The starting design was an antibody Fv modelled against a 4Fe-4S ferredoxin from Prosthecochloris. Every structure and binding outcome here was computed, and none was measured.

Target: MSDTAKKRRRGRLTVPRKEIAWYPTIEPDACNSCCSCYDFCPKGVFASGEVEGLRRRPKMEVTQPYNCIVLCTACEKVCAAGAISFPKREDFERYVEYYE

Starting design: VH: QVQLQESGPGLVKPSETLSLTCTVSGFSDDDYSFSWIRQPPGKGLEWIGYINRNGNTYFHSPLKSRVTISVDTSKNQFSLKLSSVTAADTAVYYCAKHERGGGGGGGGGGIIYYWGQGTLVTVSS VL: DIQMTQSPSSLSASVGDRVTITCRASENIDFLLAWYQQKQGKAPKLLLYAAGFLADGVPSRFSGSGSGTDYTLTISSLQPEDFATYFCQHDNPYSSTFGQGTKLEIK

Predicted structure:
Amino acid sequence: MSDTAKKRRRGRLTVPRKEIAWYPTIEPDACNSCCSCYDFCPKGVFASGEVEGLRRRPKMEVTQPYNCIVLCTACEKVCAAGAISFPKREDFERYVEYYE
Amino acid sequence: QVQLQESGPGLVKPSETLSLTCTVSGFSDDDYSFSWIRQPPGKGLEWIGYINRNGNTYFHSPLKSRVTISVDTSKNQFSLKLSSVTAADTAVYYCAKHERGGGGGGGGGGIIYYWGQGTLVTVSS
Amino acid sequence: DIQMTQSPSSLSASVGDRVTITCRASENIDFLLAWYQQKQGKAPKLLLYAAGFLADGVPSRFSGSGSGTDYTLTISSLQPEDFATYFCQHDNPYSSTFGQGTKLEIK
Repeated sequence: MSDTAKKRRRGRLTVPRKEIAWYPTIEPDACNSCCSCYDFCPKGVFASGEVEGLRRRPKMEVTQPYNCIVLCTACEKVCAAGAISFPKREDFERYVEYYE
Repeated sequence: QVQLQESGPGLVKPSETLSLTCTVSGFSDDDYSFSWIRQPPGKGLEWIGYINRNGNTYFHSPLKSRVTISVDTSKNQFSLKLSSVTAADTAVYYCAKHERGGGGGGGGGGIIYYWGQGTLVTVSS
Repeated sequence: DIQMTQSPSSLSASVGDRVTITCRASENIDFLLAWYQQKQGKAPKLLLYAAGFLADGVPSRFSGSGSGTDYTLTISSLQPEDFATYFCQHDNPYSSTFGQGTKLEIK
């Protein structure tokens, strides 16, 4: 019985959030620092990374991976550089239980 | 505490440019992410546009050809210009600041956390 | 643009009632859904974000749920200060859309 059901969205989690490895991965070499993922994510999953040289924008990083909503992929669609990926949805559907 | 104050003329003639400024205070980071939203009297909310922390702007498609949004970080001000106004542009105009956060509250750029009090702009000949 | 349709457009209720307001998006919005409360003559106030997460300072009697295209706001035990107009929003900073609003009145 999971106490995380109250975070819910599409239902409740069957285990604590930290036991679920659902979050985006950013390929640093593909990221163009446009901030789209930061702008979109309501859960604050992303932040700017460390500055490399004074004349370059830092790459986006996943700094709060467990703030990501399980099975959410909204940020992938907004990343024009194609730098964001997610695990297979099918491997994670068992972690979300719908009630009613 | 973050506070936003809209200022500008309350009356604008048809075909002219509506120009508003929002002065922002009480925030301590350099996240200059802001929106303009309007509400015609007695009606619902309509998003106008957004400026992100990098200065990139995004606009409601029907308004895009008439809207300019800009930021002056030295004055903590951001501005709206809407050209070629008609009576349909009569509304209360709100400026808003997006909240940036992690696990403690609202999240990144999609959350409109702080709103100004609003200013009515009437378009009338 | 994604259309957001709220239901009902208005309702009357008594203090202590449980109230449910729905919001339907014209296509999947991936939990990018916020709820706002607006009292007459005032700016909107954020209640919920990401479909069901409470904004800071919002009482726990407010809750949200839903996924895909269908979302709900629930007030579990209505208080006198809850009489207001409620808006849902597709919480997309690049192309945001609000529902038309639901006016909640005292019975």

Residues are numbered sequentially along each chain, not by an antibody scheme. VH supplied mostly polar contacts: D31 hydrogen-bonded to target Y38, Y50 and N52 to target D39, and the glycine-rich CDR-H3 to the backbone of both target residues. VL packed against target F40, P42, K43, I69, C72 and A74, while its D30 formed a salt bridge with target K77.

The first variant, VH Y50W, replaced a CDR-H2 tyrosine that both touched and hydrogen-bonded to target D39. It was dropped, with far worse predicted binding. No reliable pose emerged. Tryptophan lacks the hydroxyl and needs more room, and either could matter beside this aspartate.

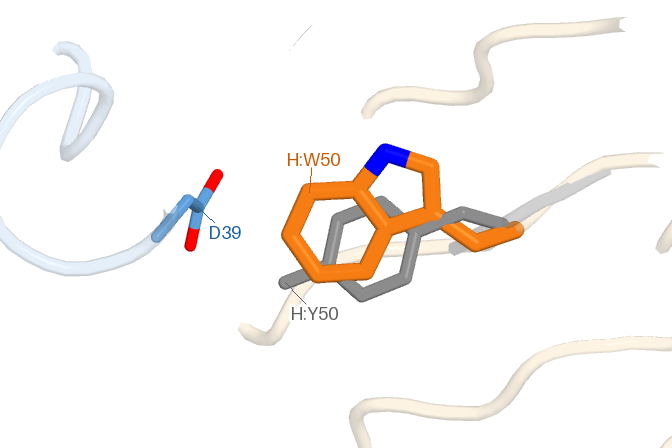
VH Y50W laid onto the parent's pose beside target D39, with the old side chain gray, the new one orange and the target blue. These views use one predicted model apiece and draw its polar contacts as dashes; some don't hold up in repeat predictions, and the text doesn't count them.

VL A50V and G52Y came together in CDR-L2, where A50 rested on target P42 and K43 and G52 had no lasting contact. Against the parent, predicted binding was weaker. The model could not settle on a pose. Both replacements add bulk, so crowding is plausible.

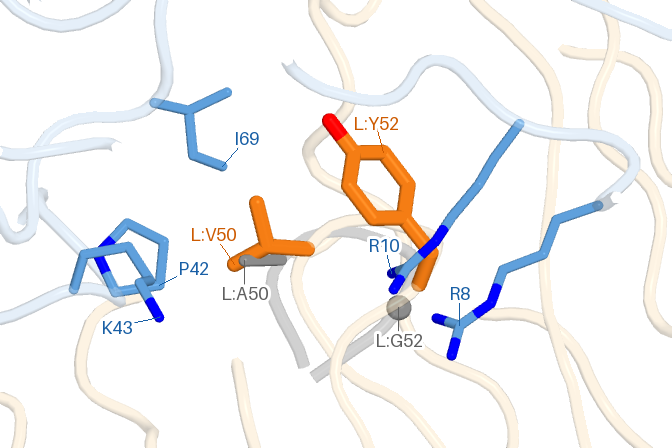
VL A50V and G52Y with target R8, R10, P42, K43 and I69.

VH I111V shortened a CDR-H3 side chain that packed against target P42. Predicted affinity stayed about the same, and the parent was retained. Valine only grazed P42, and VH G110 lost its backbone hydrogen bond to target D39, changes this design apparently tolerated.

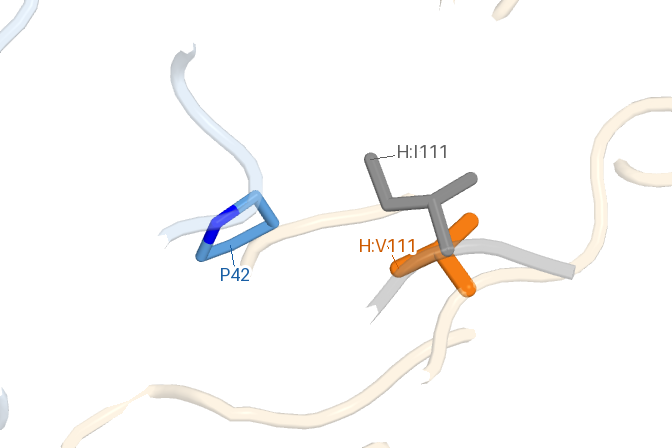
VH I111V beside target P42.

VL L32I reshaped a CDR-L1 residue lying on target P42, and was paired with VL G52D at a position without a steady contact. Were the binder to take on both, the expected result would be better binding, so this became the parent. I32 reached target F40 and A74 as well as P42, while D52 made no stable contact. The pose shifted, gaining a salt bridge from VH R100 to target D39 but losing the VH D31 hydrogen bond, the VL D30 salt bridge and VL Y94's packing on target F40. Isoleucine's branching may suit this nonpolar patch, though neither replacement was tried alone.

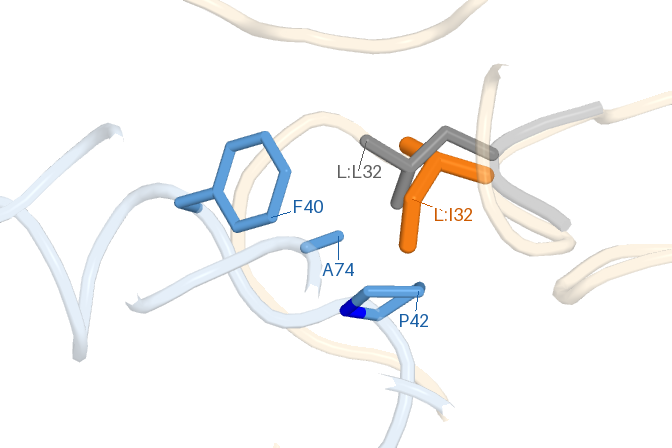
VL L32I with target F40, P42 and A74.

VH G107P replaced a CDR-H3 glycine that brushed target P42. If tested, it should come out behind the parent. Proline found no steady contact, and the pose moved. VL D30 gained a hydrogen bond to target T73, but the VH R100 salt bridge disappeared, as did packing by VH R53 and VL A50. Proline may have restricted a loop that needed to bend.

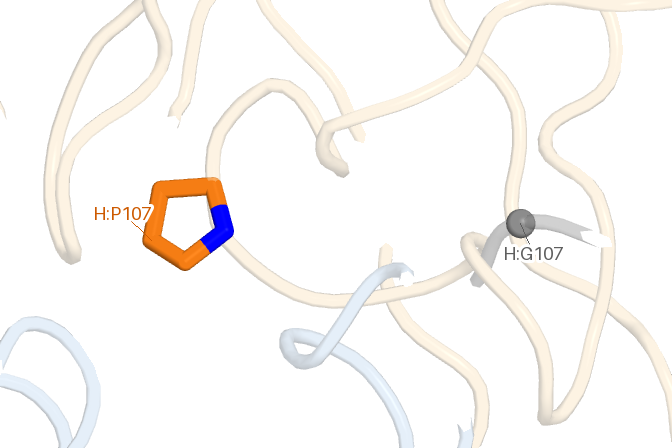
VH G107P, with the parent laid onto the new pose and no target residue close enough to draw.

VH Y50N and G109L altered two neighbours of target D39: Y50 now only skimmed it, and G109 bonded to it backbone to backbone. The pair was predicted to bind worse and was set aside. L109 kept that bond and packed on target D39 and F40, but N50 lost touch, and the shifted pose parted VH R53 from target Y38. The added packing evidently did not compensate.

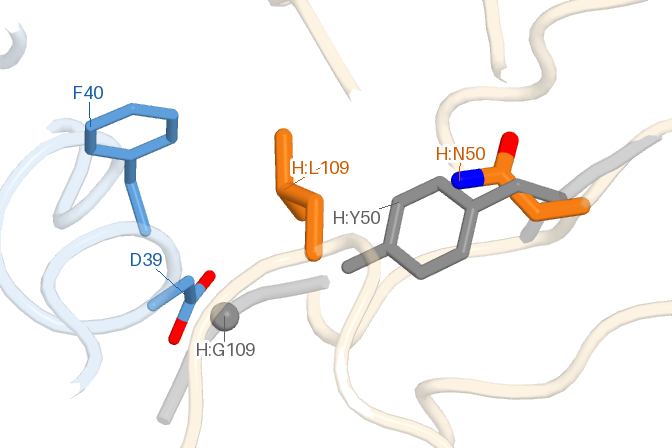
VH G109L and Y50N near target D39 and F40, with the parent laid onto the new pose.

VH G101M and G108V added side chains to CDR-H3, where G101 had no regular partner and G108 lightly touched target D39, C41 and P42. Modelled binding was weaker than the parent's. V108 packed on P42, M101 found nothing steady, and the pose shifted, linking VL E27 to target K77 and VL D30 to target T73. These gains do not explain the decline.

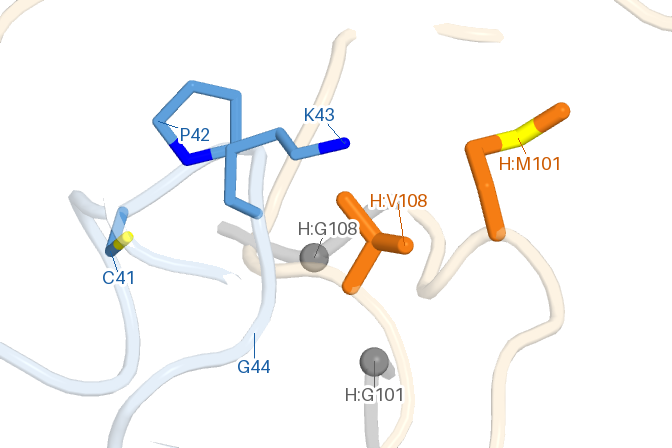
VH G108V and G101M with target C41, P42, K43 and G44.

VH R100Y was combined with VL F53D. The arginine had packed on target Y38 and paired with D39, while the phenylalanine lay against target K43. Predicted affinity fell sharply, and no convincing pose remained. Losing either the charge pair or the aromatic cover over lysine's hydrocarbon stem could be responsible.

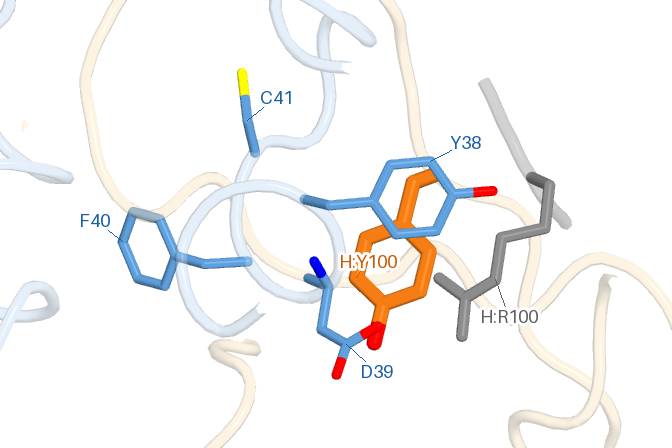
VH R100Y laid onto the parent's pose, with target Y38, D39, F40 and C41.

Next came VL I32R and Y94F. I32 sat on target F40, P42 and A74, and Y94 in CDR-L3 packed against and hydrogen-bonded to target D39 and S36, bonding to the latter's backbone. Adopting both would be expected to cause a large loss of binding. The complex could not be placed with confidence. A long, charged arginine seems a poor match for that nonpolar patch, although the tyrosine hydroxyl was removed too.

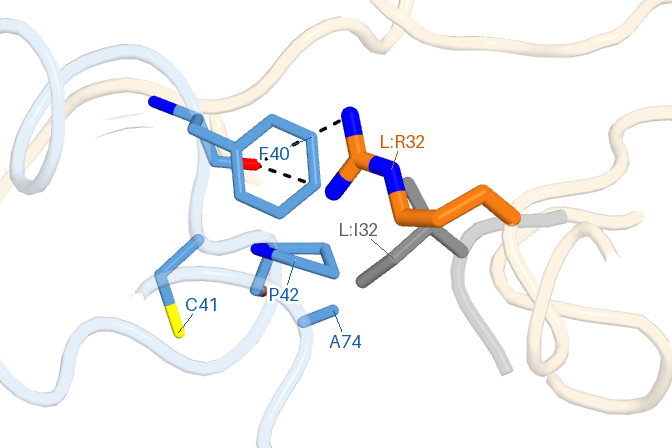
VL I32R with target F40, C41, P42 and A74.

VH G102R replaced a glycine at the fringe of target K43 and G44. In a test, it would be expected to trail the parent. Arginine merely grazed target Y38 in a shifted pose, where VL D30 bonded to target T73 and VL Y49 packed on target P42. The loop may have rearranged to fit the larger residue.

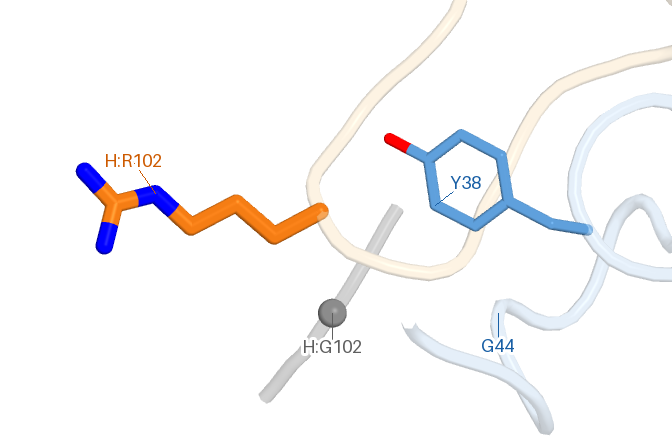
VH G102R with target Y38 and G44.

VL Y49W enlarged a framework residue in faint contact with target P42 and K43. It was discarded as a far worse predicted binder. With no dependable pose, the cause is uncertain, but a light contact need not mean there is room for a bigger ring.

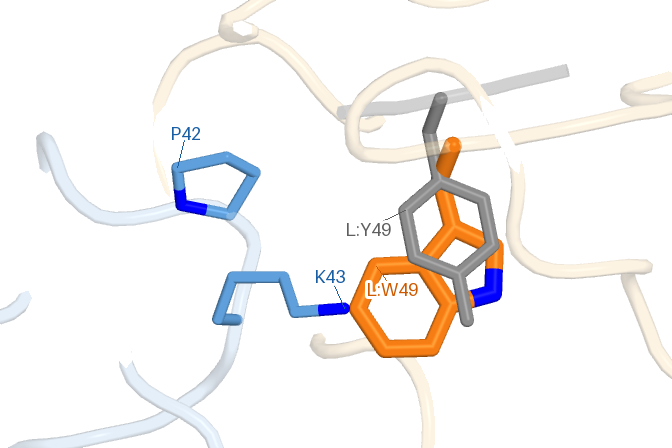
VL Y49W beside target P42 and K43.

VH I111V returned alongside VL F53L, changing residues that packed on target P42 and K43, respectively. Compared with the parent, predicted binding was much weaker. No trustworthy pose was found. I111V alone had been neutral, which casts suspicion on losing the F53 ring, though that comparison used an earlier parent.

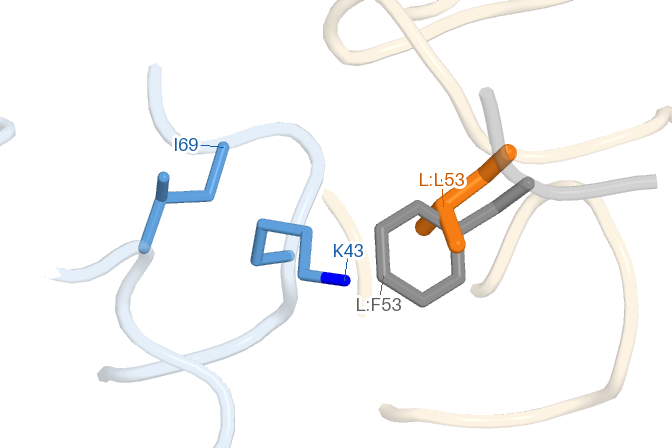
VL F53L with target K43 and I69.

VH Y50M and N54L replaced CDR-H2 residues with marginal contacts, Y50 to target D39 and N54 to target C34, C35 and R57. Predicted affinity went down. M50 made no lasting contact, L54 brushed target S33 and R57, and the VH R100 salt bridge was lost. Hydrophobic side chains may be poorly suited to this largely polar edge.

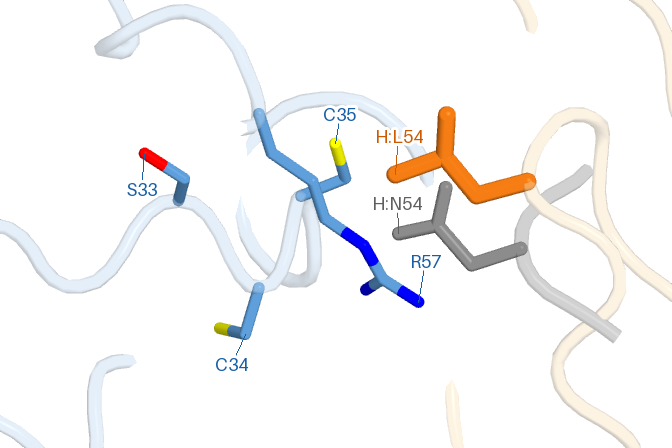
VH N54L with target S33, C34, C35 and R57.

VH G102E and VL A50R put charges near target K43, which G102 grazed along with G44, and A50 packed against along with P42. A binder carrying both was predicted to lose much of its binding. The model gave no clear pose. Arginine might crowd P42 or repel K43, but the glutamate could also have contributed.

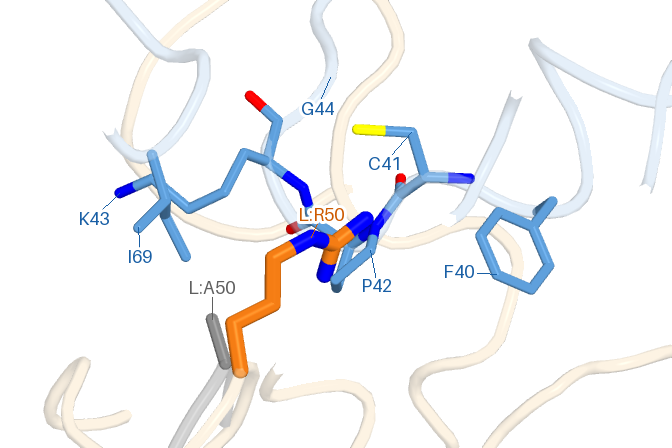
VL A50R laid onto the parent's pose, with target residues including P42, K43 and I69.

VL I32P and F53Y changed the contact with target F40, P42 and A74 and the ring lying on target K43. If tested, this variant should finish far behind the parent. Its placement was unreliable. Proline could distort CDR-L1 and sacrifice packing, while the effect of the added hydroxyl cannot be separated out.

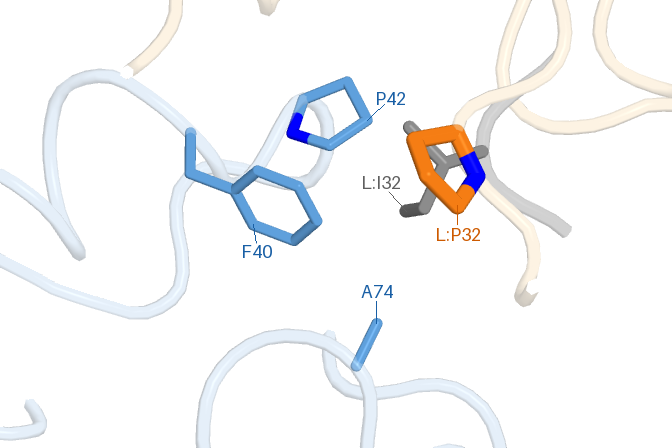
VL I32P with target F40, P42 and A74.

VH Y32N, at a CDR-H1 position with no steady contact, was paired with VL Y94F, which removed the hydroxyl from the tyrosine bonded to target S36 and D39. This variant was predicted to bind better and was kept as the parent. N32 stayed clear of the target, while F94 gave up the hydrogen bonds and packed on target S36, D39 and F40. Nonpolar packing may serve well enough here, pointing to I32R in the earlier pairing, though N32 could have helped indirectly.

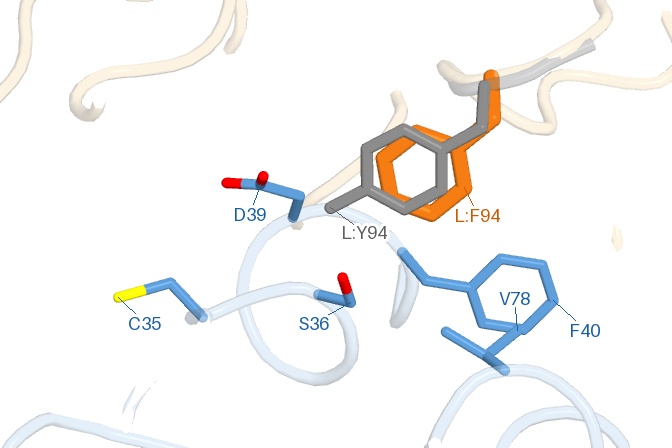
VL Y94F with target C35, S36, D39, F40 and V78.

VH R53H replaced a CDR-H2 arginine that packed on target Y38 and hydrogen-bonded to target S48. Against the parent, modelled binding was stronger, and the replacement was carried forward. Histidine gave up S48 but kept Y38, added packing on target C35 and hydrogen-bonded to target D39. Its compact, polar ring probably suits a site offering both kinds of contact. Elsewhere, VL R18 came near the similarly charged target R10.

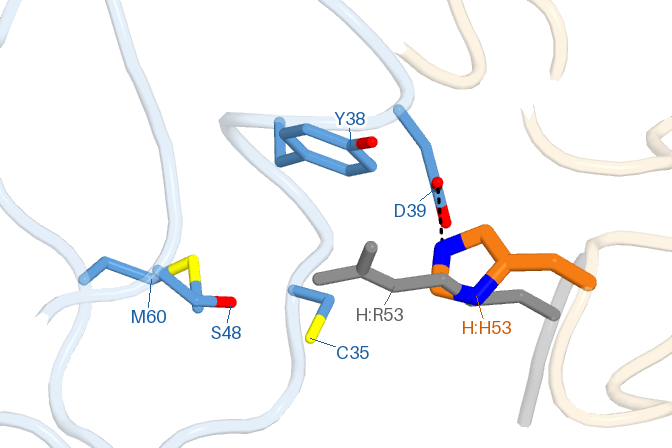
VH R53H with target C35, Y38, D39, S48 and M60.

VH G101I replaced a glycine that now brushed target P42. Predicted affinity was essentially unchanged, so the parent stayed. Isoleucine also only brushed P42, suggesting that its bulk added little, although VL S65 gained a contact with target R10.

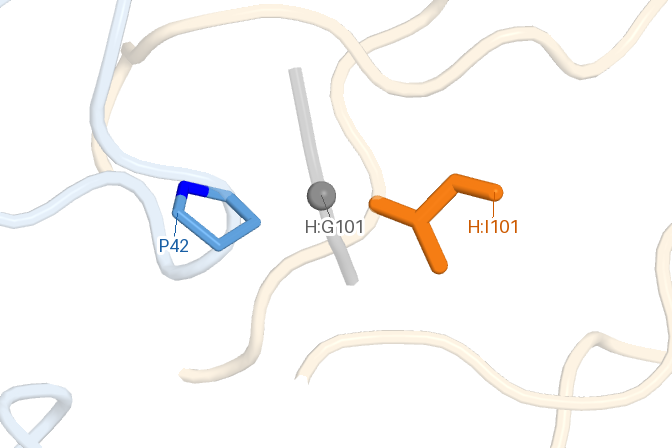
VH G101I beside target P42.

The best design overall carried VH Y32N and R53H with VL L32I, G52D and Y94F. It was predicted to bind far better than the starting design, with a confidently modelled interface.

Final design: VH: QVQLQESGPGLVKPSETLSLTCTVSGFSDDDNSFSWIRQPPGKGLEWIGYINHNGNTYFHSPLKSRVTISVDTSKNQFSLKLSSVTAADTAVYYCAKHERGGGGGGGGGGIIYYWGQGTLVTVSS VL: DIQMTQSPSSLSASVGDRVTITCRASENIDFILAWYQQKQGKAPKLLLYAADFLADGVPSRFSGSGSGTDYTLTISSLQPEDFATYFCQHDNPFSSTFGQGTKLEIK

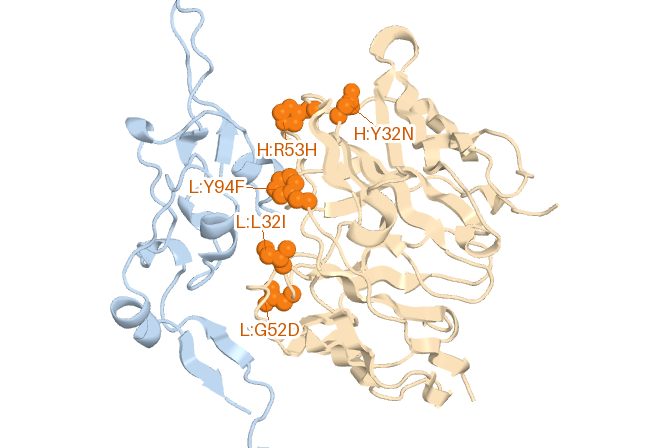
The final complex, with the target pale blue, the binder pale orange and side chains that differ from the start as orange spheres.

The predictions favor polar partners around target Y38 and D39. In the final model these were VH D31, N52, H53 and R100, helped by the backbone of VH G108 and G110, with histidine preferred to arginine at VH 53. Around target F40, P42, K43 and I69, they favor close nonpolar packing: isoleucine at VL 32, a small alanine at VL 50, phenylalanines at VL 31, 53 and 94, and a branched hydrophobe at VH 111.

They argue against tryptophan at VH 50 or VL 49, and against proline at VH 107 or arginine at VH 102. With the caveat that these came in pairs, they also discourage arginine or proline at VL 32, enlarging VL A50, and replacing VH R100 or VL F53. Filling out the CDR-H3 glycines never improved predicted binding, even when it added contacts.